Variants of a nanobody against ribosomal protein bS6

A lone tryptophan, the only one in the sequence, sits on a beta strand of the small ribosomal subunit protein bS6, just after a run rich in acidic residues. This protein was the target for a ranked series of nanobody mutants. Every structure and outcome here was computed, and no binding was measured.

The target sequence: MYIIRPDIDKAEYEQVTARYEQAIKENGGNVKEVDEWGTRPFAYEIDHYDKGYYVLMTFTLDTTKLPALEERFKLDERVLRHQVVRLEEQASVPSQAAAA

The starting nanobody: QVQLQESGGGLVQAGGSLRLSCTTSGFTFSVYNLSWFRQAPGEEREFVGAINLILGLSDYADSVKGRFTISRDNAKNTFYLQMNSLKTEDTAVYYCARKFRGSRGPPYYVWGQGTQVTVSS

A model of the two together, with the target as the first chain:
């Protein structure tokens, strides 16, 4: 997930989302979904903002490429927060006892 | 093939409560987001609410704020719509839906089959 500054226009939000989709592709990954929830208030200020634009990007990426991606988020002044979370697989395969 | 199935609809008196269920299946990863819509006879499908459990965000239509709540079960495969203080204008077929959006494509929904809710005065 990442949170964008609330004081940029729609075209700039699209530039930010496109940049990180491209970053995934450039590193051999695949973007699965981009879920934009828009501008939401924070409980507490972040970098003097009381709200931010929430984006959840779901992707596949070689874990050896993850540090470079996180560094790009850290250096981007348009991004207030980011967090990378590994998605939990559904228990679609029963316990190993069902592997018969 | 991903699937959504609603249940728990029925007849309830105004001021009463009802809990709808939406069971998700066919997904590779635990479902973290779900939307609820409703459609009264002769009307367009209306947004009711949505939740994203990874972002910790929810939205509700103004007509249901404070009365309706979306949640998910511990098994992470069933979402609920808790409907309190029901009104006759809440009478509709209720649908759960999951929003999908690929890279730079337009969003689309996968819909359940619907469950009828009837609120009598």
């Amino acid at each position: 997930m990442y949170i964008i500054r609330p004081d940029i226009d729609k075209a700039e939000y699209e530039q930010v989302t496109a940049r990180y989709e491209q970053a995934i592709k450039e590193n051999g990954g695949n973007v699965k979904e981009v879920d934009e929830w828009g501008t939401r208030p924070f409980a507490y200020e972040i970098d003097h903002y009381d709200k931010g634009y929430y984006v959840l990007m779901t992707f596949t990426l070689d874990t050896t490429k993850l540090p470079a991606l996180e560094e790009r988020f850290k250096l981007d002044e348009r991004v207030l927060r980011h967090q990378v979370v590994r998605l939990e697989e559904q228990a679609s395969v029963p316990s190993q006892a069902a592997a018969a | 093939q991903v699937q959504l199935q609603e249940s728990g609809g029925g007849l309830v008196q105004a001021g009463g409560s009802l809990r709808l269920s939406c069971t998700t299946s066919g997904f590779t990863f635990s479902v973290y987001n779900l939307s609820w819509f409703r459609q009264a006879p002769g009307e367009e499908r209306e947004f009711v609410g949505a939740i994203n459990l990874i972002l910790g965000l929810s939205d509700y239509a103004d007509s249901v704020k404070g009365r309706f709540t979306i949640s998910r079960d511990n098994a992470k495969n069933t979402f609920y719509l808790q409907m309190n203080s029901l009104k006759t204008e809440d009478t509709a077929v209720y649908y759960c839906a999951r929003k999908f959006r690929g890279s730079r494509g337009p969003p689309y929904y996968v819909w359940g089959q619907g469950t009828q809710v009837t609120v009598s005065s």

Residues are numbered sequentially along each chain, without an antibody scheme. Each mutant carried one replacement and was compared with the baseline, meaning the best design up to that point.

Phe100Trp, in the nanobody's CDR3, left the ranking about where it was. Neither the starting design nor this mutant could be placed reliably on the target, so there were no contacts by which to judge the larger ring. Phenylalanine stayed.

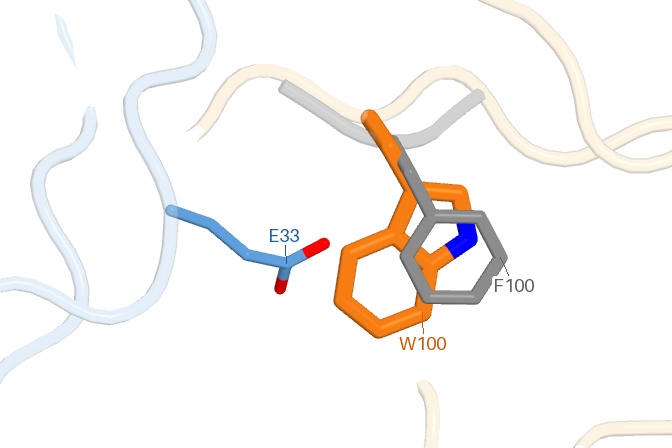
Phe100Trp near target Glu33, with the old side chain in gray, the new one in orange and the target in blue. Throughout, dashed lines are the polar contacts of just the one model drawn; some don't hold up in repeat predictions, and the text doesn't count them.

Ser30Gly, in CDR1, made no appreciable difference to the calculation. Glycine removed a hydroxyl and gave the backbone more freedom, but the binding mode was uncertain both before and after, and the baseline was unchanged.

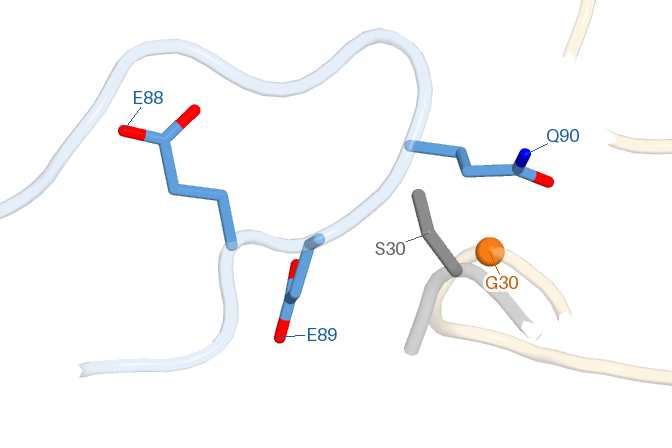
Ser30Gly with target Glu88, Glu89 and Gln90.

Asn52Trp, in CDR2, ranked worse and was dropped. A small polar amide had become a bulky indole, which may have been hard to accommodate, although neither design had a dependable pose in which to check that.

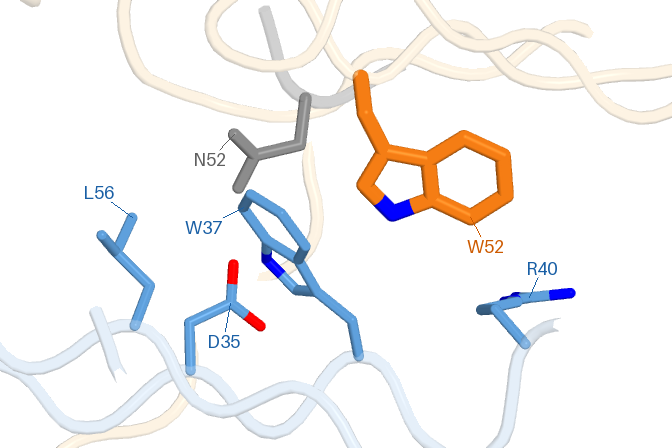
Asn52Trp among target Asp35, Trp37, Arg40 and Leu56.

Leu57Gly, also in CDR2, underperformed in silico. Removing the side chain took away hydrophobic surface and probably loosened the loop. With the complex still unresolved, those effects could not be told apart, and leucine was retained.

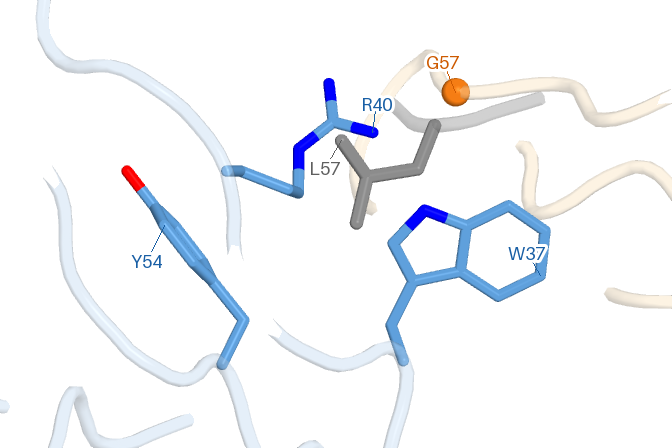
Leu57Gly beside target Trp37, Arg40 and Tyr54.

Phe27Trp, in CDR1, made the nanobody more likely to bind, by the model, and became the baseline. A credible pose now appeared, in which the new tryptophan lay against Gln90, in a loop near the target's C terminus, and hydrogen-bonded to it through the binder backbone. Phenylalanine offers the same backbone groups, so the indole presumably helped through its broader surface or by settling the shape of CDR1.

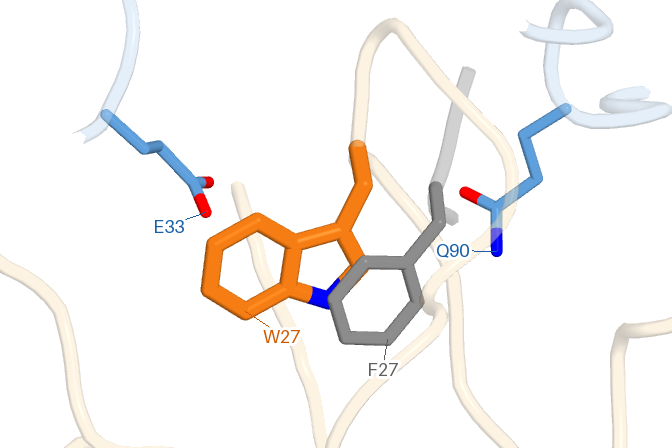
Phe27Trp with target Glu33 and Gln90.

Ala50Leu, at the start of CDR2, ranked level with this baseline and was not kept. Both side chains touched target Trp37. Binder Phe29 gained contact with target Thr58, and binder Tyr32 a hydrogen bond to target Asp35. Meanwhile, binder Asn52 lost its hydrogen bond to Asp35, and binder Leu55 and Leu57 came away from target Met1 and Tyr54, respectively. The added bulk seemed to redistribute contacts for no net benefit.

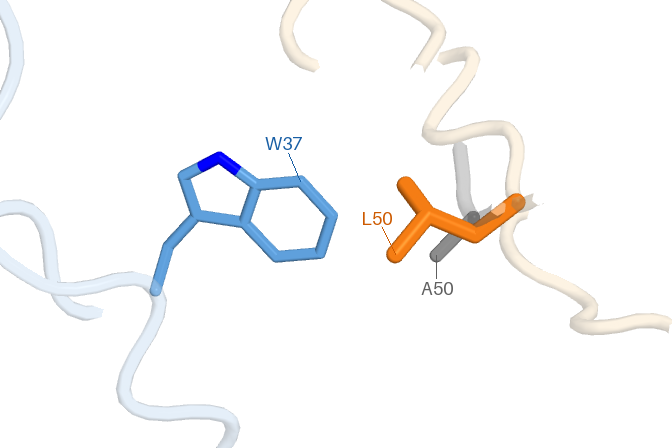
Ala50Leu next to target Trp37.

Ser30His was neither favored nor disfavored, so serine remained in CDR1. It had shared a backbone-to-backbone hydrogen bond with target Glu88, whereas histidine leaned against target Gln90. The hydrogen bonds from binder Thr24 and Gly26 to Gln90 disappeared. The ring's new contact may have made up for the lost polar ones.

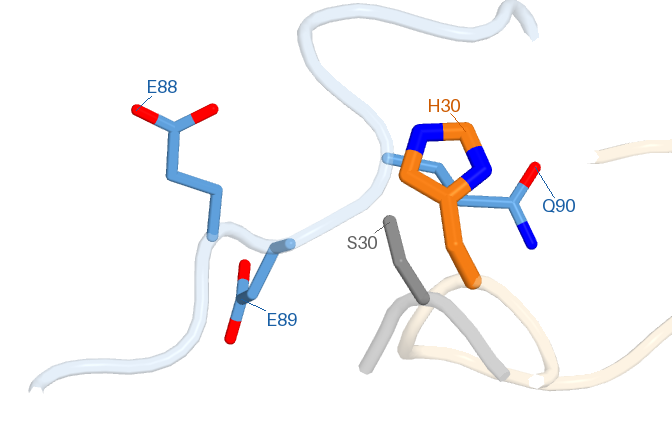
Ser30His alongside target Glu88, Glu89 and Gln90.

Arg98Lys, at the base of CDR3, was disfavored by the calculation. Arginine had formed a salt bridge with target Glu33, and with lysine the nanobody no longer had a well-defined position. Positive charge alone was apparently insufficient. Arginine, which stayed, reaches farther and can offer a carboxylate paired hydrogen bonds, and either property could have mattered.

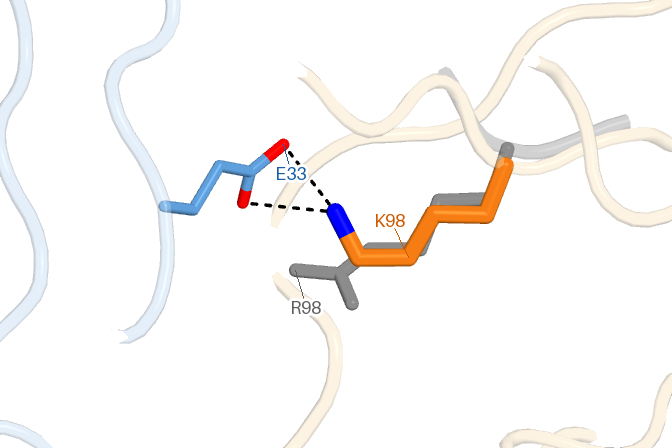
Arg98Lys and target Glu33.

Leu53Ile, in CDR2, ranked better and joined Trp27 in the baseline. Neither isomer made a consistent contact with the target, so the contacts did not explain the gain. Isoleucine branches closer to the backbone and might have steadied the loop for its neighbors, but that is conjecture.

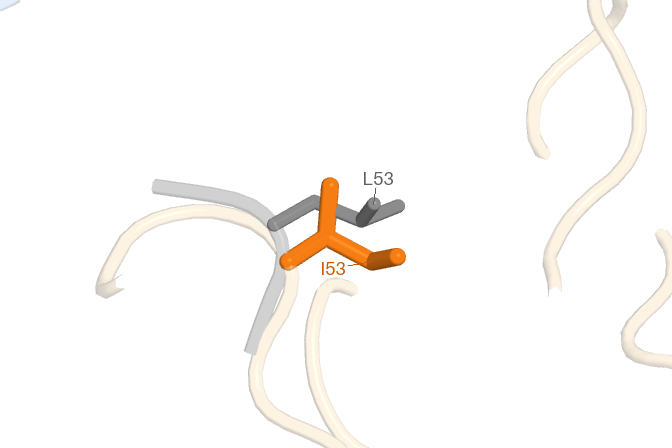
Leu53Ile, with no target residue near enough to be drawn.

Ser30Gly, made this time on the baseline carrying Trp27 and Ile53, underperformed and was set aside. The main-chain hydrogen bond to target Glu88 gave way to a glancing contact with target Gln90. Binder Thr24 and Trp27 lost hydrogen bonds to Gln90, as did binder Tyr32 to target Glu33. New contacts from binder Thr28 to target Glu89, and from binder Arg101 and Arg104 to target Glu21, did not compensate. Histidine had given up the Glu88 bond without penalty, so glycine's flexibility was the likelier cause. In the starting design there may have been no settled interface for it to disturb.

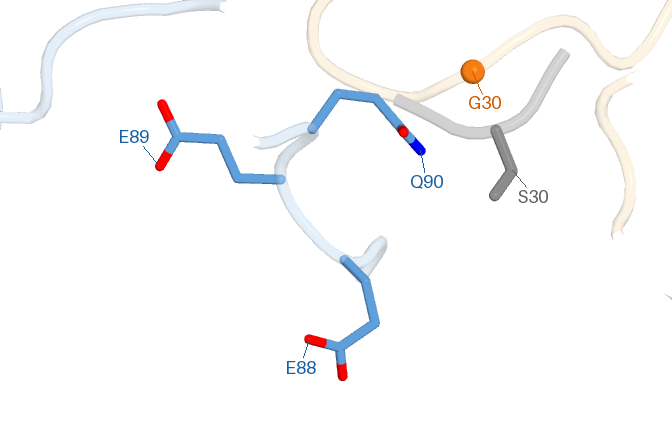
Ser30Gly shown with target Glu88, Glu89 and Gln90.

With Leu57Met, the modelled interface deteriorated sharply. This CDR2 leucine had nestled against target Trp37, Arg40 and Tyr54, and the mutant could not be placed with any confidence. Methionine is also hydrophobic, but it is unbranched and more flexible, which suggested that this largely aromatic patch suited leucine's particular shape.

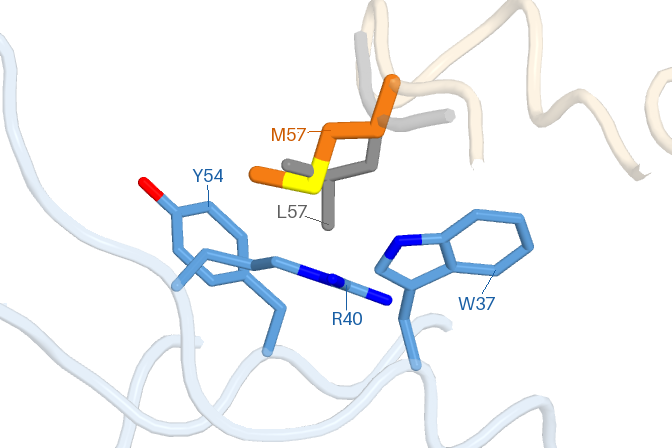
Leu57Met with target Trp37, Arg40 and Tyr54.

Asn33Gly, in CDR1, ranked far worse. The asparagine had only grazed target Asp35, yet without it no reliable pose remained. So faint a contact hardly accounted for so large a loss. The side chain may have supported the surrounding loops, or glycine may have left the backbone too mobile.

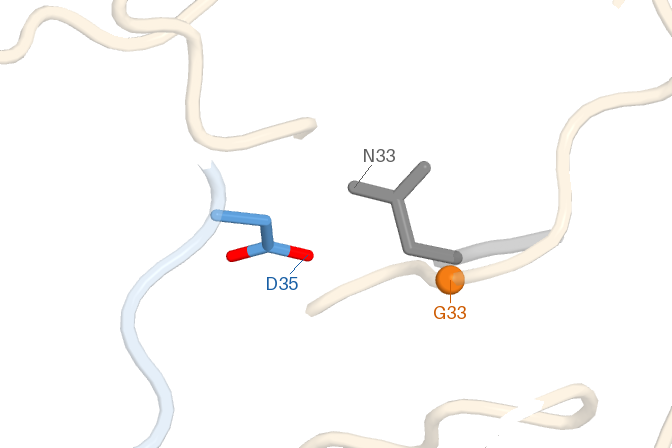
Asn33Gly near target Asp35.

Asn52Lys left the nanobody much less likely to bind, by the model. In the baseline, this CDR2 asparagine hydrogen-bonded to target Asp35 and rested against target Trp37, while the mutant had no trustworthy binding mode. A lysine near an aspartate might look attractive, but tryptophan had also ranked worse here, and both results fit a position with room for only a short side chain.

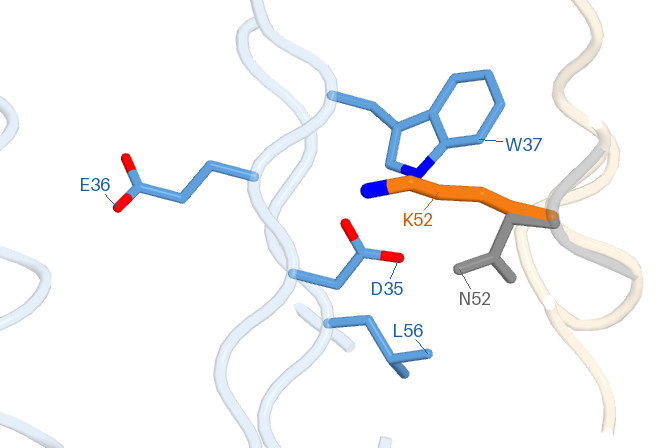
Asn52Lys, laid onto the earlier design's pose, with target Asp35, Glu36, Trp37 and Leu56.

The calculation strongly disfavored Tyr32Asp in CDR1. Tyrosine had hydrogen-bonded to target Glu33 while covering target Leu56 and Thr58, and after the replacement the nanobody's placement became uncertain. Aspartate lacks both the ring and the reach, and it would bring negative charge toward an already acidic strand. Lost packing and repulsion could both have contributed.

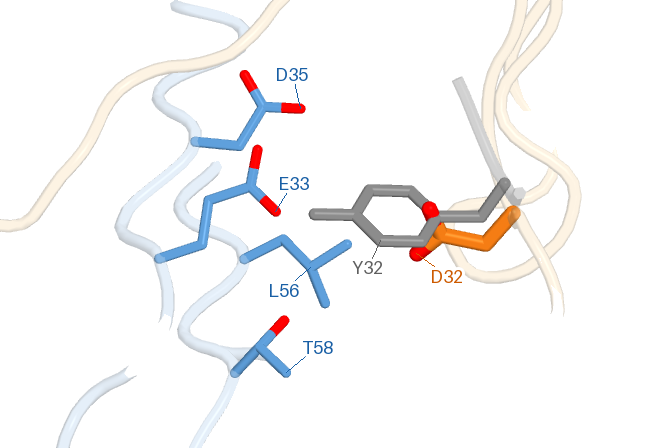
Tyr32Asp among target Glu33, Asp35, Leu56 and Thr58.

Leu55Trp, in CDR2, ranked worse. Leucine had touched target Met1, Trp37, Tyr54 and Leu56. Tryptophan kept Met1 and Leu56 but exchanged the aromatic partners for target Gln83 and Val85. Binder Tyr32 traded its hydrogen bond with target Glu33 for contacts with target Leu87 and Glu88, binder Asn52 met target Leu56, and binder Thr24 and Trp27 lost hydrogen bonds to target Gln90. The indole appeared to push the nanobody into a less favorable register, and leucine stayed.

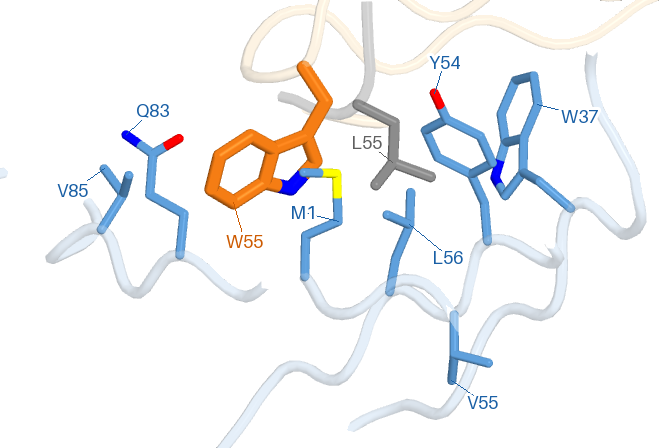
Leu55Trp with target Met1, Trp37, Tyr54, Leu56, Gln83 and Val85.

Leu57Ile underperformed by a wide margin. The contacts of this CDR2 leucine with target Trp37, Arg40 and Tyr54 gave way to an unresolved complex. Isoleucine matches leucine in size and differs in where it branches. Taken with glycine and methionine, the result pointed to a need for leucine's geometry as well as its hydrophobicity.

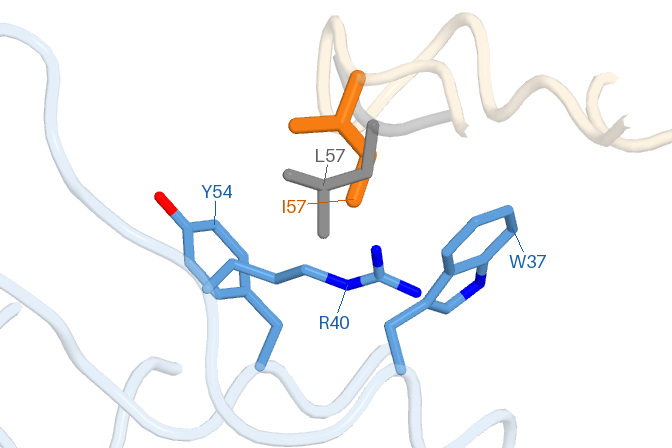
Leu57Ile beside target Trp37, Arg40 and Tyr54.

Phe100Ile improved the modelled interface and was carried forward. Old and new side chains both lay against target Glu33, and the difference showed farther along CDR3, where binder Arg104 gained a hydrogen bond to target Thr17 and a backbone hydrogen bond to target Glu21. The smaller, branched residue may have let the loop settle against that helix. Tryptophan here had changed little, though in a design without a defined pose.

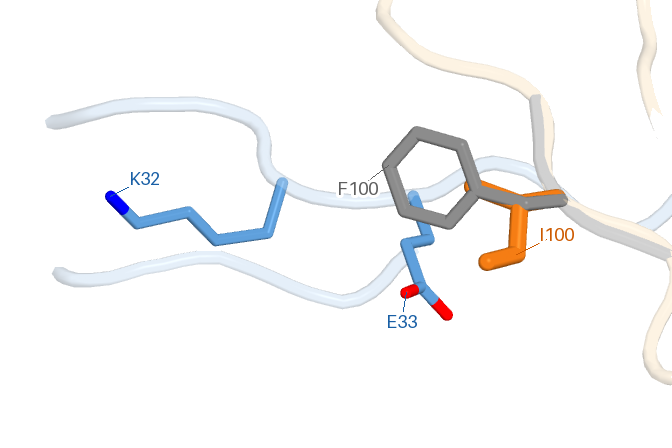
Phe100Ile with target Lys32 and Glu33.

Leu34Ile, at the end of CDR1, ranked far below the new baseline. Neither side chain engaged the target consistently, but binder Arg101 lost its packing against target Val34, and binder Arg104 its hydrogen bond to target Thr17. This position usually faces the core of a nanobody, so altered internal packing may have been passed on to CDR3.

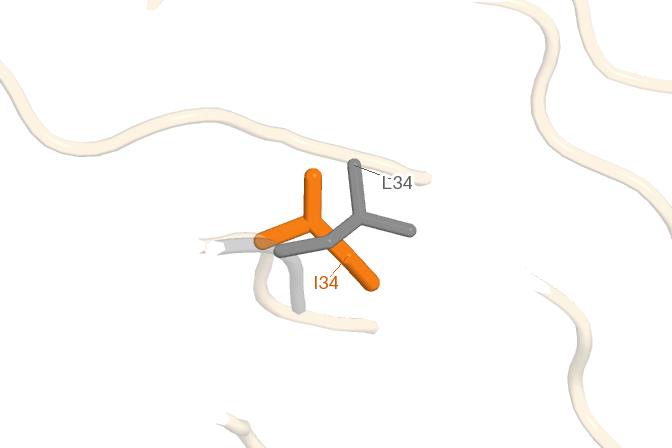
Leu34Ile, with no target residue within drawing range.

Phe29Asn, in CDR1, was heavily disfavored. The phenyl ring had rested on target Leu87 and Glu89, whereas asparagine hydrogen-bonded to the backbone of target Glu88. Binder Arg101 gained a salt bridge with target Glu21, but binder Gly26 lost its hydrogen bond to target Gln90, and binder Asp59 its contact with target Trp37. The new polar contacts seemed a poor substitute for the ring's nonpolar surface, and phenylalanine was kept.

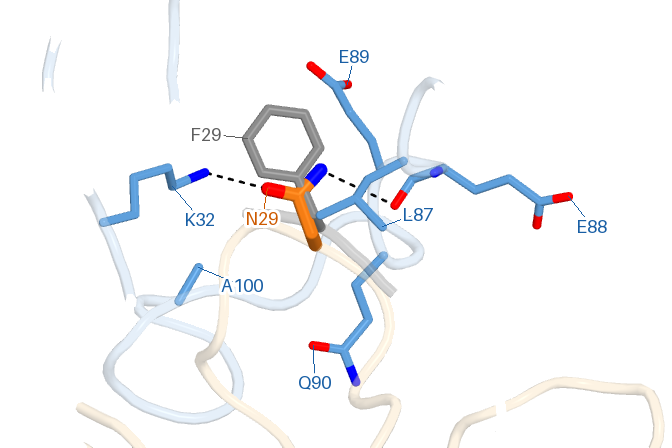
Phe29Asn with target Lys32, Leu87, Glu88, Glu89 and Gln90.

The best design overall carried Phe27Trp, Leu53Ile and Phe100Ile. It ranked far better than the start, and its interface was predicted with moderate confidence.

Its sequence: QVQLQESGGGLVQAGGSLRLSCTTSGWTFSVYNLSWFRQAPGEEREFVGAINIILGLSDYADSVKGRFTISRDNAKNTFYLQMNSLKTEDTAVYYCARKIRGSRGPPYYVWGQGTQVTVSS

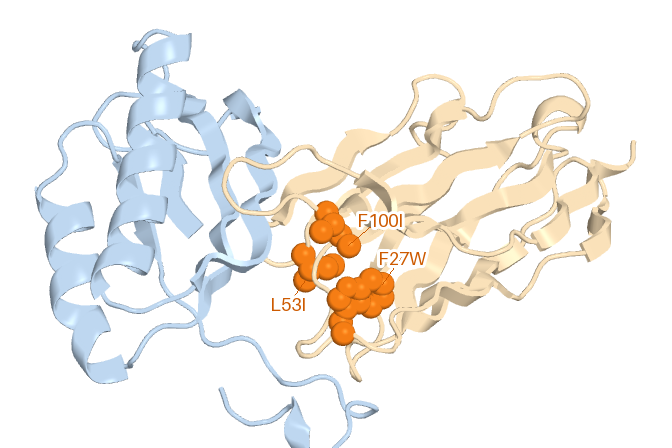
The whole final complex, with the target in pale blue, the binder in pale orange and the side chains that differ from the start as orange spheres.

The predictions favored a binder that covered the target's strand surface around Trp37, Tyr54 and Leu56 with closely fitted side chains. On the nanobody, that meant leucine at positions 55 and 57, a compact asparagine at 52 bonding to target Asp35, and a tyrosine at 32 that combined packing with a hydrogen bond to target Glu33.

Around that patch, the favored design matched the target's charges. Binder Arg98, Arg101 and Arg104 paired with target Glu33, Glu36 and Glu21, respectively, and binder Asp59 with target Arg40, although only Arg98 was tested by replacement. Along the target loop from Leu87 to Gln90, the model favored backbone hydrogen bonds from CDR1, supported by tryptophan at binder position 27 and phenylalanine at 29. It also preferred isoleucine at binder positions 53 and 100, asparagine at 33 and leucine at 34, probably for their effects on loop shape.

By these predictions, the things to avoid in the binder were glycine at 30, 33 or 57, large side chains at 52, an indole at 55, and small polar or acidic residues in place of the rings at 29 and 32. Even conservative replacements were costly at 34, 57 and 98, where the modelled fit appeared to depend on side-chain shape as well as chemical class.